# Minibinder variants against a Streptomyces DUF3303 protein

The target is a DUF3303 domain-containing protein from Streptomyces.

Target sequence: MRMMMKARMDTQMSNQVTKGGAMPNSLKSVMERLKPEAAYFTPEGGRSMILVFDMQDTSQLPSIADPFFQEMGAEVTFEPVMNLDDLQRGLAALK

Starting binder sequence: SLNSDGELSFRVTMTRDGVKEALIYDPDGLDVGYFLIAFFKSKGIYYELVYDEEKRAYKLRRTN

Structure prediction before any mutation:
């Protein structure tokens, strides 16, 4: 299932990333594990991010979110999304 | 299903302290609701699924 995760990080954590010029280890680990098809960050040190990734099982949601909770004080939103190909396949399946 | 059909099947927002918002529009999304209930139960936080007629969606309501 194609999933969008939106994370809003704590201001203090965002400032640390901007100041240090380096991605936090927890974020690096998540990126390596999820291998997202797309990743977007707000300009001010990545205070918010959007990841688009393939989720095999909904039981993964807490383990994906937990590093953001523990290390970044983040609020995390999950929402299924479609790319254009997904949409076209879904429309074809209505027959 | 899709919208016409591209309707959102669910949206879940959470922190380490619980679920801030869960809206489940599609029966396929109910598995997410049941999983979150079990997950937070292990942390001593209890939720139930409740249908909201105004939103035409299930949501999670904390019971403790």

All structures and effects on binding described here are computed predictions, not measurements.

## Variant 1

With R11→Y and M14→Q in its first strand, the binder ranks lower than the starting design, which serves as the template. In the template, R11 forms a salt bridge with target E79, while M14 lies against target F69 and F78 and pairs its backbone with target V76. The variant cannot be placed reliably on the target. Losing the charge pair or putting a polar amide beside aromatic rings could each be responsible.

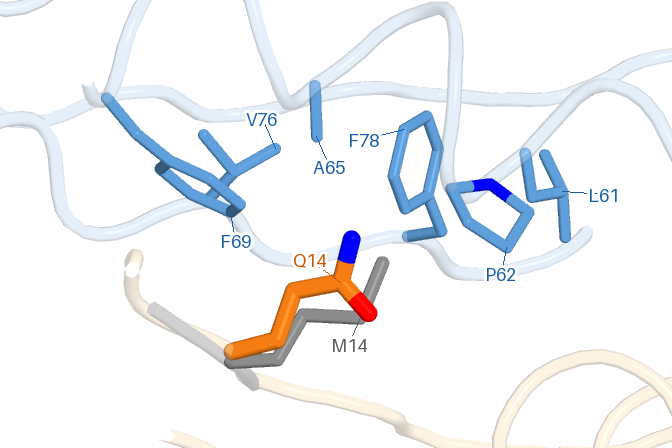
Binder M14→Q near target F69, V76 and F78, with the old side chain in gray, the new one in orange and target residues in blue. Each close-up shows one of several predicted models, with close polar atoms joined by dashes; some don't hold up in repeat predictions, and the text doesn't count them.

## Variant 2

L8→I, in the loop before the binder's first strand, leaves predicted affinity about the same. Both isomers rest against target E79, which suggests that this contact is insensitive to where the side chain branches. The template keeps L8.

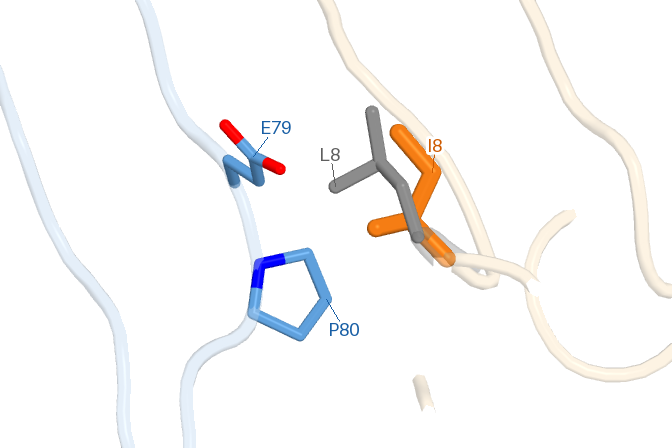
Binder L8→I beside target E79 and P80.

## Variant 3

Together, the first-strand substitutions T13→H and M14→V are expected to reduce affinity greatly. Template T13 touches target E75 and hydrogen bonds to target T77, next to where M14 meets the target's aromatic rings. No dependable complex emerges for the variant. Valine may be too short to replace methionine, and histidine may not reproduce the threonine bond, but the effects cannot be separated here.

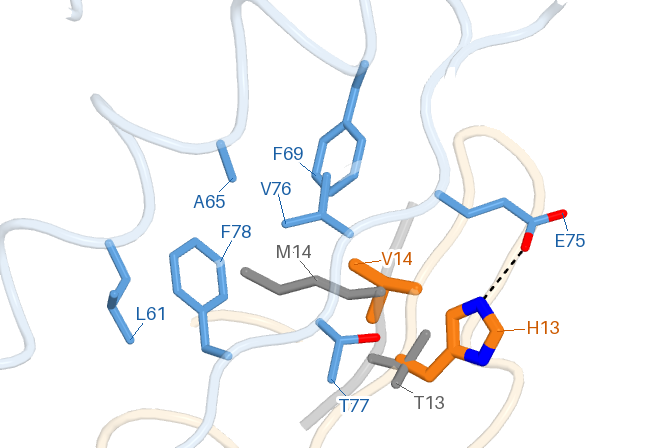
Binder T13→H and M14→V with target F69, E75, V76, T77 and F78.

## Variant 4

A binder carrying R11→K in the first strand and R61→K in the fourth ranks about level with the template. K11 still touches target T77 and E79 but loses the salt bridge to E79, so that bridge appears dispensable. Binder position 61 has no persistent target contact with either side chain. Neither substitution is kept.

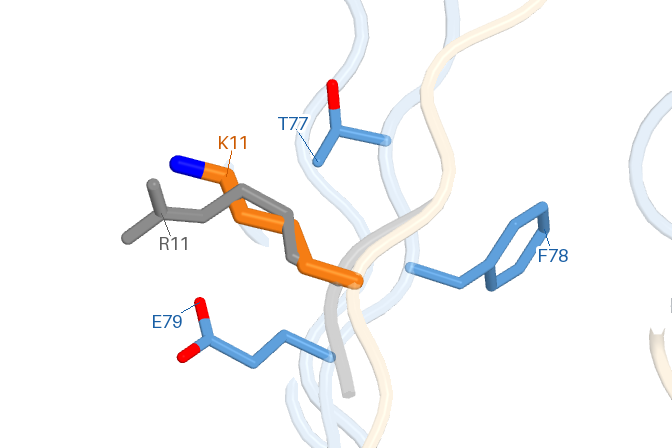
Binder R11→K alongside target T77, F78 and E79.

## Variant 5

With S4→P in the binder's N-terminal loop and F39→Y in its helix, predicted affinity is much higher. F39 touches only target P62, whereas Y39 lies against target P62, D66 and F69 and hydrogen bonds to D66. Tyrosine keeps the aromatic ring and adds a hydroxyl well suited to a carboxylate. Elsewhere, binder F10 and V12 gain contact with target F78, and binder V32 with target L61.

Position 4 makes no steady contact before or after, so Y39 is the likelier cause, although it is not tested alone. This variant becomes the template.

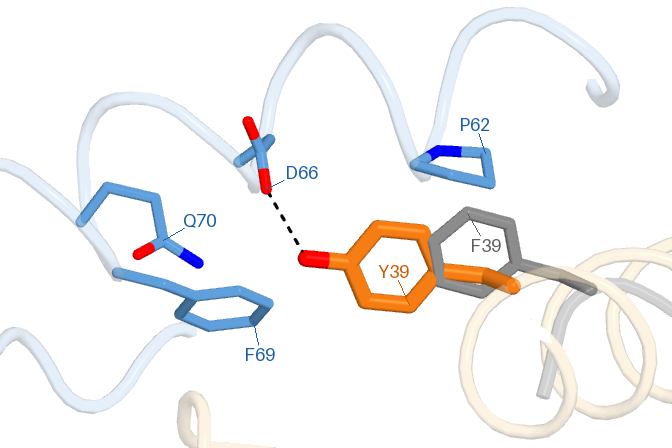
Binder F39→Y with target P62, D66, F69 and Q70.

## Variant 6

Combining L8→N in the loop with T13→Y in the first strand makes little difference to the ranking. Binder residue 8 moves from target E79 to M1, and Y13 hydrogen bonds to target E75 instead of T77. The binder's N-terminus gains contacts, while the R11 salt bridge and the contact of V12 with target F78 disappear. Gains and losses may cancel, and the template is unchanged.

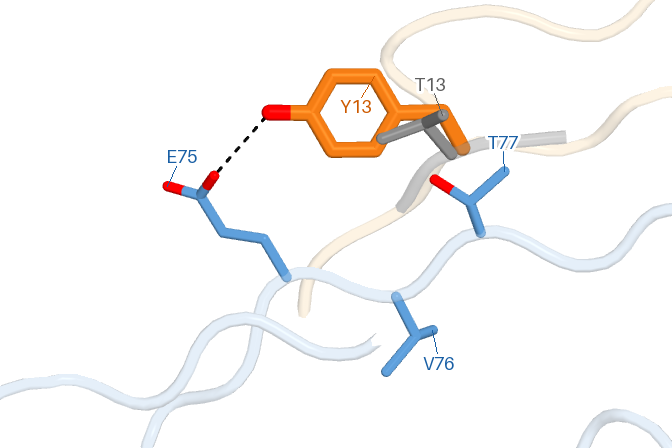
Binder T13→Y next to target E75, V76 and T77.

## Variant 7

M14→V, now paired with R16→K in the loop after the first strand, underperforms the template in silico. V14 retains the backbone bond to target V76 and still touches target F69, but no longer packs against V76 or F78. K16 meets target F69 as arginine does, while binder Y39 loses packing against target P62 and D66. The shorter side chain at 14 plausibly leaves the hydrophobic patch underfilled.

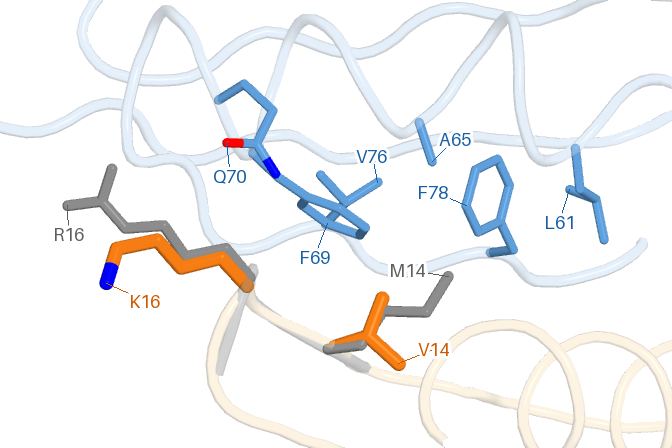
Binder M14→V and R16→K near target F69, Q70, V76 and F78.

## Variant 8

The loop substitutions L8→P and G29→Y are jointly expected to enhance affinity. P8 preserves the contact with target E79, and Y29 reaches target M1 and T58, where glycine has no side chain to offer. Binder F10 also picks up target L61, and binder D31 hydrogen bonds to target T58. Extra buried surface from tyrosine, a stiffer loop from proline, or both could account for the gain. Both substitutions enter the template.

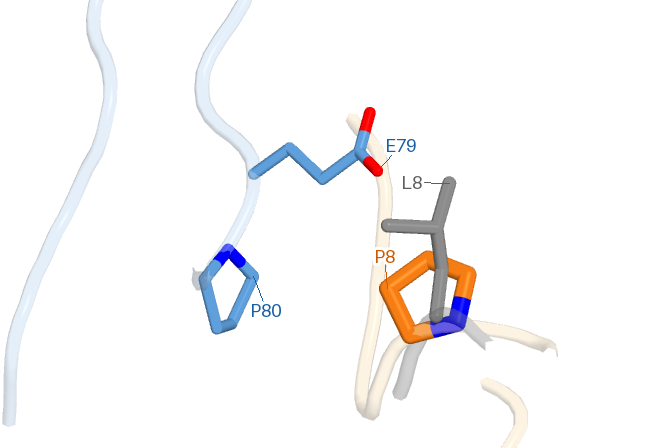
Binder L8→P beside target E79 and P80.

## Variant 9

On its own, V32→Q in the binder's helix lowers predicted affinity. V32 sits against target T58 and L61, whereas Q32 keeps only T58, and binder F10 loses contact with target F78. A compact nonpolar side chain seems a better neighbor for the target leucine than a longer, polar one.

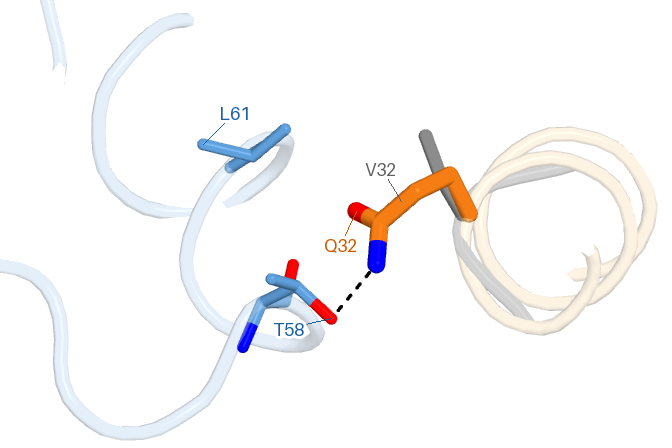
Binder V32→Q with target T58 and L61.

## Variant 10

The variant with L2→D near the N-terminus and V32→Y in the helix ranks far worse. D2 gives up the leucine's contact with target G90. Y32 keeps target T58 and L61 and adds M1, M3 and M55, but binder V12 loses its packing against target F78 and binder D31 its bond to target T58. The large ring may disturb the neighboring interface, though the new charge at position 2 could also contribute. Touching more of the target does not guarantee a better fit.

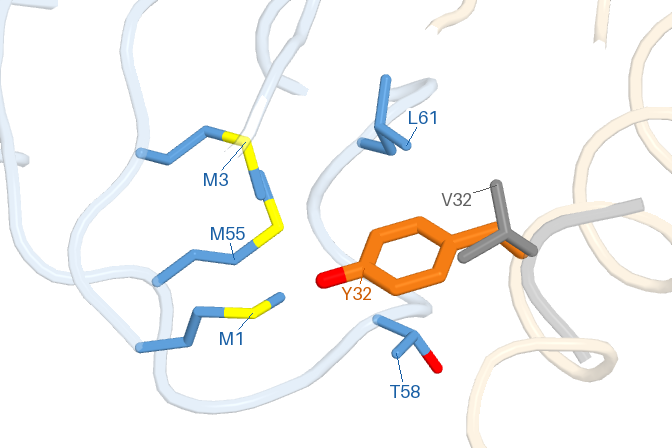
Binder V32→Y among target M1, M3, M55, T58 and L61.

## Variant 11

Predicted affinity is lower with F10→V and T13→N, both in the first strand. F10 spans a hydrophobic patch formed by target M3, L61, F78 and P80, of which V10 reaches only P80. N13 hydrogen bonds to target E75, T77 and the backbone of V76. A reasonable reading is that these added polar contacts do not make up for the missing aromatic ring, although neither substitution is isolated.

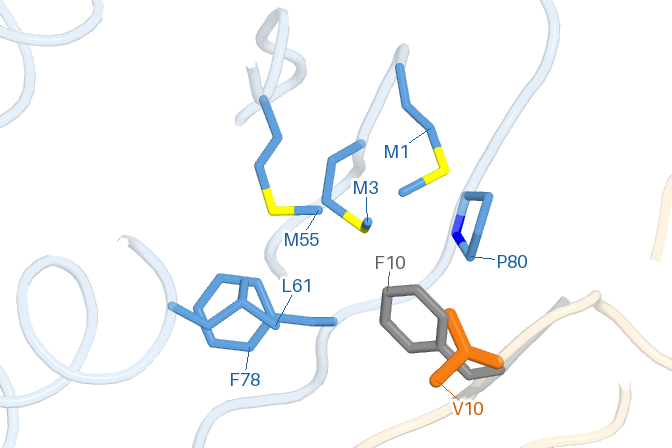
Binder F10→V with target M3, L61, F78 and P80.

## Variant 12

L2→G at the N-terminal end and K20→R in the second strand perform about as well as the template in silico. R20 maintains the salt bridge to target E75, so either basic residue seems to serve. G2 drops the contact with target G90 at no evident cost, hinting that the same loss does not explain variant 10. The template stays as it is.

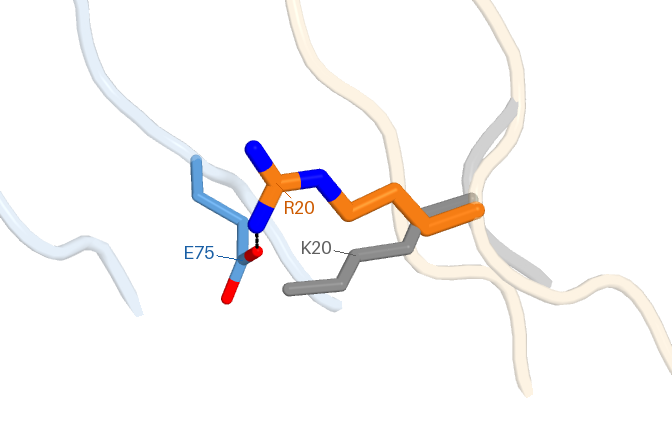
Binder K20→R beside target E75.

## Variant 13

Introducing R11→L and V12→R into the first strand sends the design far lower in the ranking. In the template, R11 only grazes the target, but V12 pairs its backbone with target F78 and also packs against that residue. The variant has no reliable modelled binding mode. Arginine at 12 is the stronger suspect, since a long, charged side chain would be hard to accommodate on this nonpolar surface without upsetting the strand pairing.

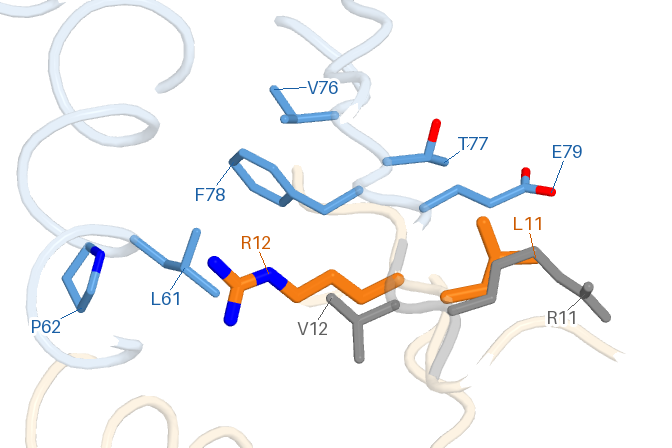
Binder R11→L and V12→R near target L61, P62, T77, F78 and E79.

## Variant 14

T13→F in the first strand and Y39→K in the helix are expected to reduce affinity sharply. They remove the hydroxyls that bond to target T77 and D66, respectively, and the variant's position on the target becomes uncertain. Lysine could in principle pair with D66, but it lacks a ring to lay against target P62 and F69. Because position 13 accepts an aromatic residue in variant 6, losing Y39 is probably the larger problem.

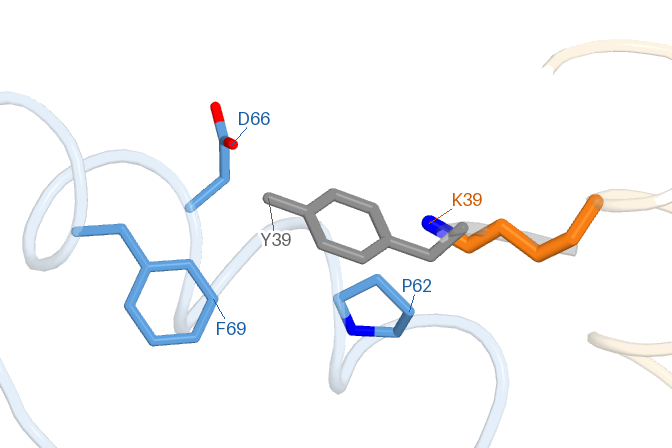
Binder Y39→K near target P62, D66 and F69, with the variant superimposed on the template's pose.

## Variant 15

With S9→G and R16→K, in the loops flanking the first strand, predicted affinity is essentially unchanged. S9 merely brushes target P80, so glycine has little to lose, and K16 keeps the contact with target F69. This tolerance of lysine points to M14→V as the costly substitution in variant 7. Neither change is carried forward.

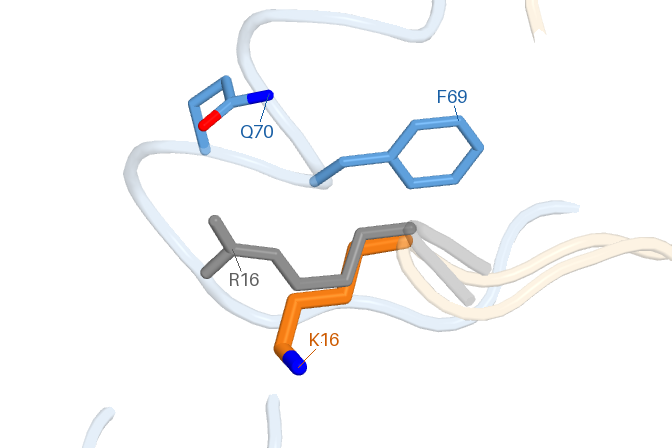
Binder R16→K next to target F69 and Q70.

## Variant 16

The single helix substitution F35→N outperforms the template in silico. F35 rests on target T58 and S59, both small and polar. N35 stays against S59 and hydrogen bonds to both the side chain and the backbone of T58, while binder D31 loses its own bond to that residue. An amide apparently matches this polar spot better than a phenyl ring does. N35 joins the template.

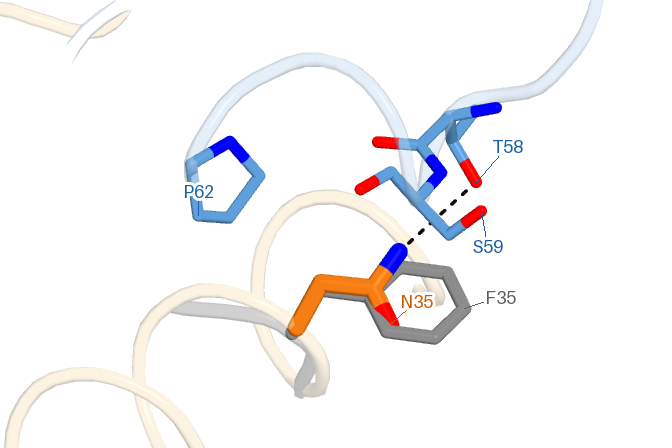
Binder F35→N with target T58, S59 and P62.

## Variant 17

Y39→W, one helical turn further along, ranks lower. Tryptophan covers target P62, D66 and F69 as tyrosine does and adds A65, but it makes no hydrogen bond to D66. Binder N35 also loses its bond to the backbone of target T58, although the bond from binder D31 returns. The tyrosine hydroxyl seems to be worth more than a larger ring, and the template keeps Y39.

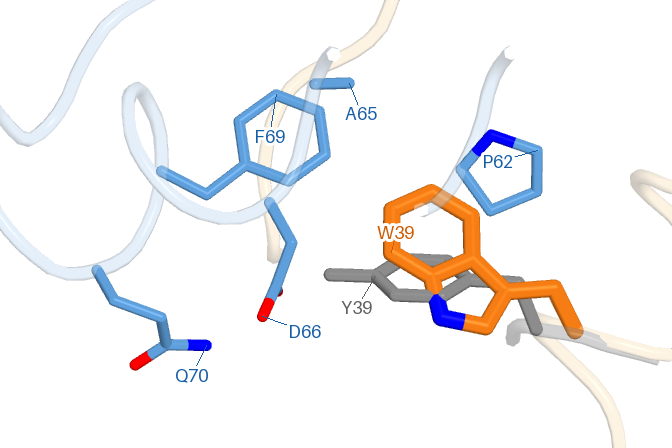
Binder Y39→W with target P62, A65, D66 and F69.

## Final design

The best design is variant 16, which carries S4→P, L8→P, G29→Y, F35→N and F39→Y and ranks far higher than the starting design.

Final binder sequence: SLNPDGEPSFRVTMTRDGVKEALIYDPDYLDVGYNLIAYFKSKGIYYELVYDEEKRAYKLRRTN

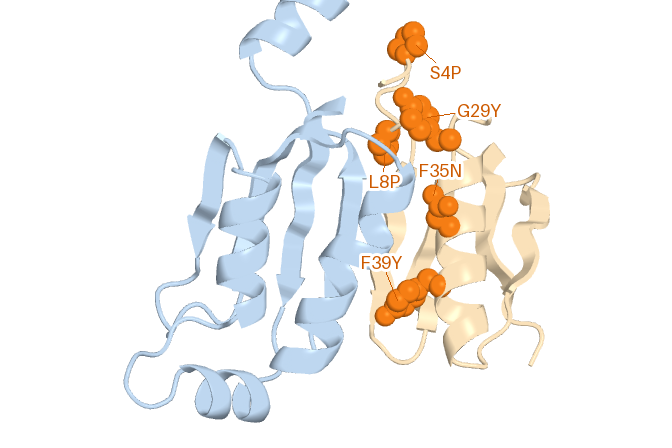
The whole final complex, with the target in pale blue, the binder in pale orange and the side chains that differ from the start as orange spheres.

## What this target wants from a binder

The predictions favor a binder strand that pairs with the target strand running from E75 to P80, through backbone bonds from binder V12 to target F78 and from binder M14 to target V76. Hydrophobic side chains accompany this pairing: an aromatic ring at 10 for target M3, L61, F78 and P80, a small nonpolar residue at 12, and a long, flexible one at 14 for target F69 and F78. Variants that shorten 10 or 14, or make 12 or 14 polar or charged, all rank lower, though each also carries a second substitution.

On the binder's helix, the predictions favor tyrosine at 39, which combines ring packing with a hydrogen bond to target D66. They also favor asparagine at 35, bonding to target T58, and compact valine at 32. Tryptophan at 39 and glutamine at 32 each reduce predicted affinity, and lysine at 39 and tyrosine at 32 appear in variants that rank far worse.

The edges allow more freedom. Binder P8 and Y29 are favored as a pair, and either lysine or arginine at 20 can form the salt bridge with target E75. Binder positions 2, 9, 11, 13 and 16 each accept at least one substitution with little net change. Overall, the best-ranked designs keep the hydrophobic center filled without crowding it and offer hydrogen-bonding partners to target T58 and D66.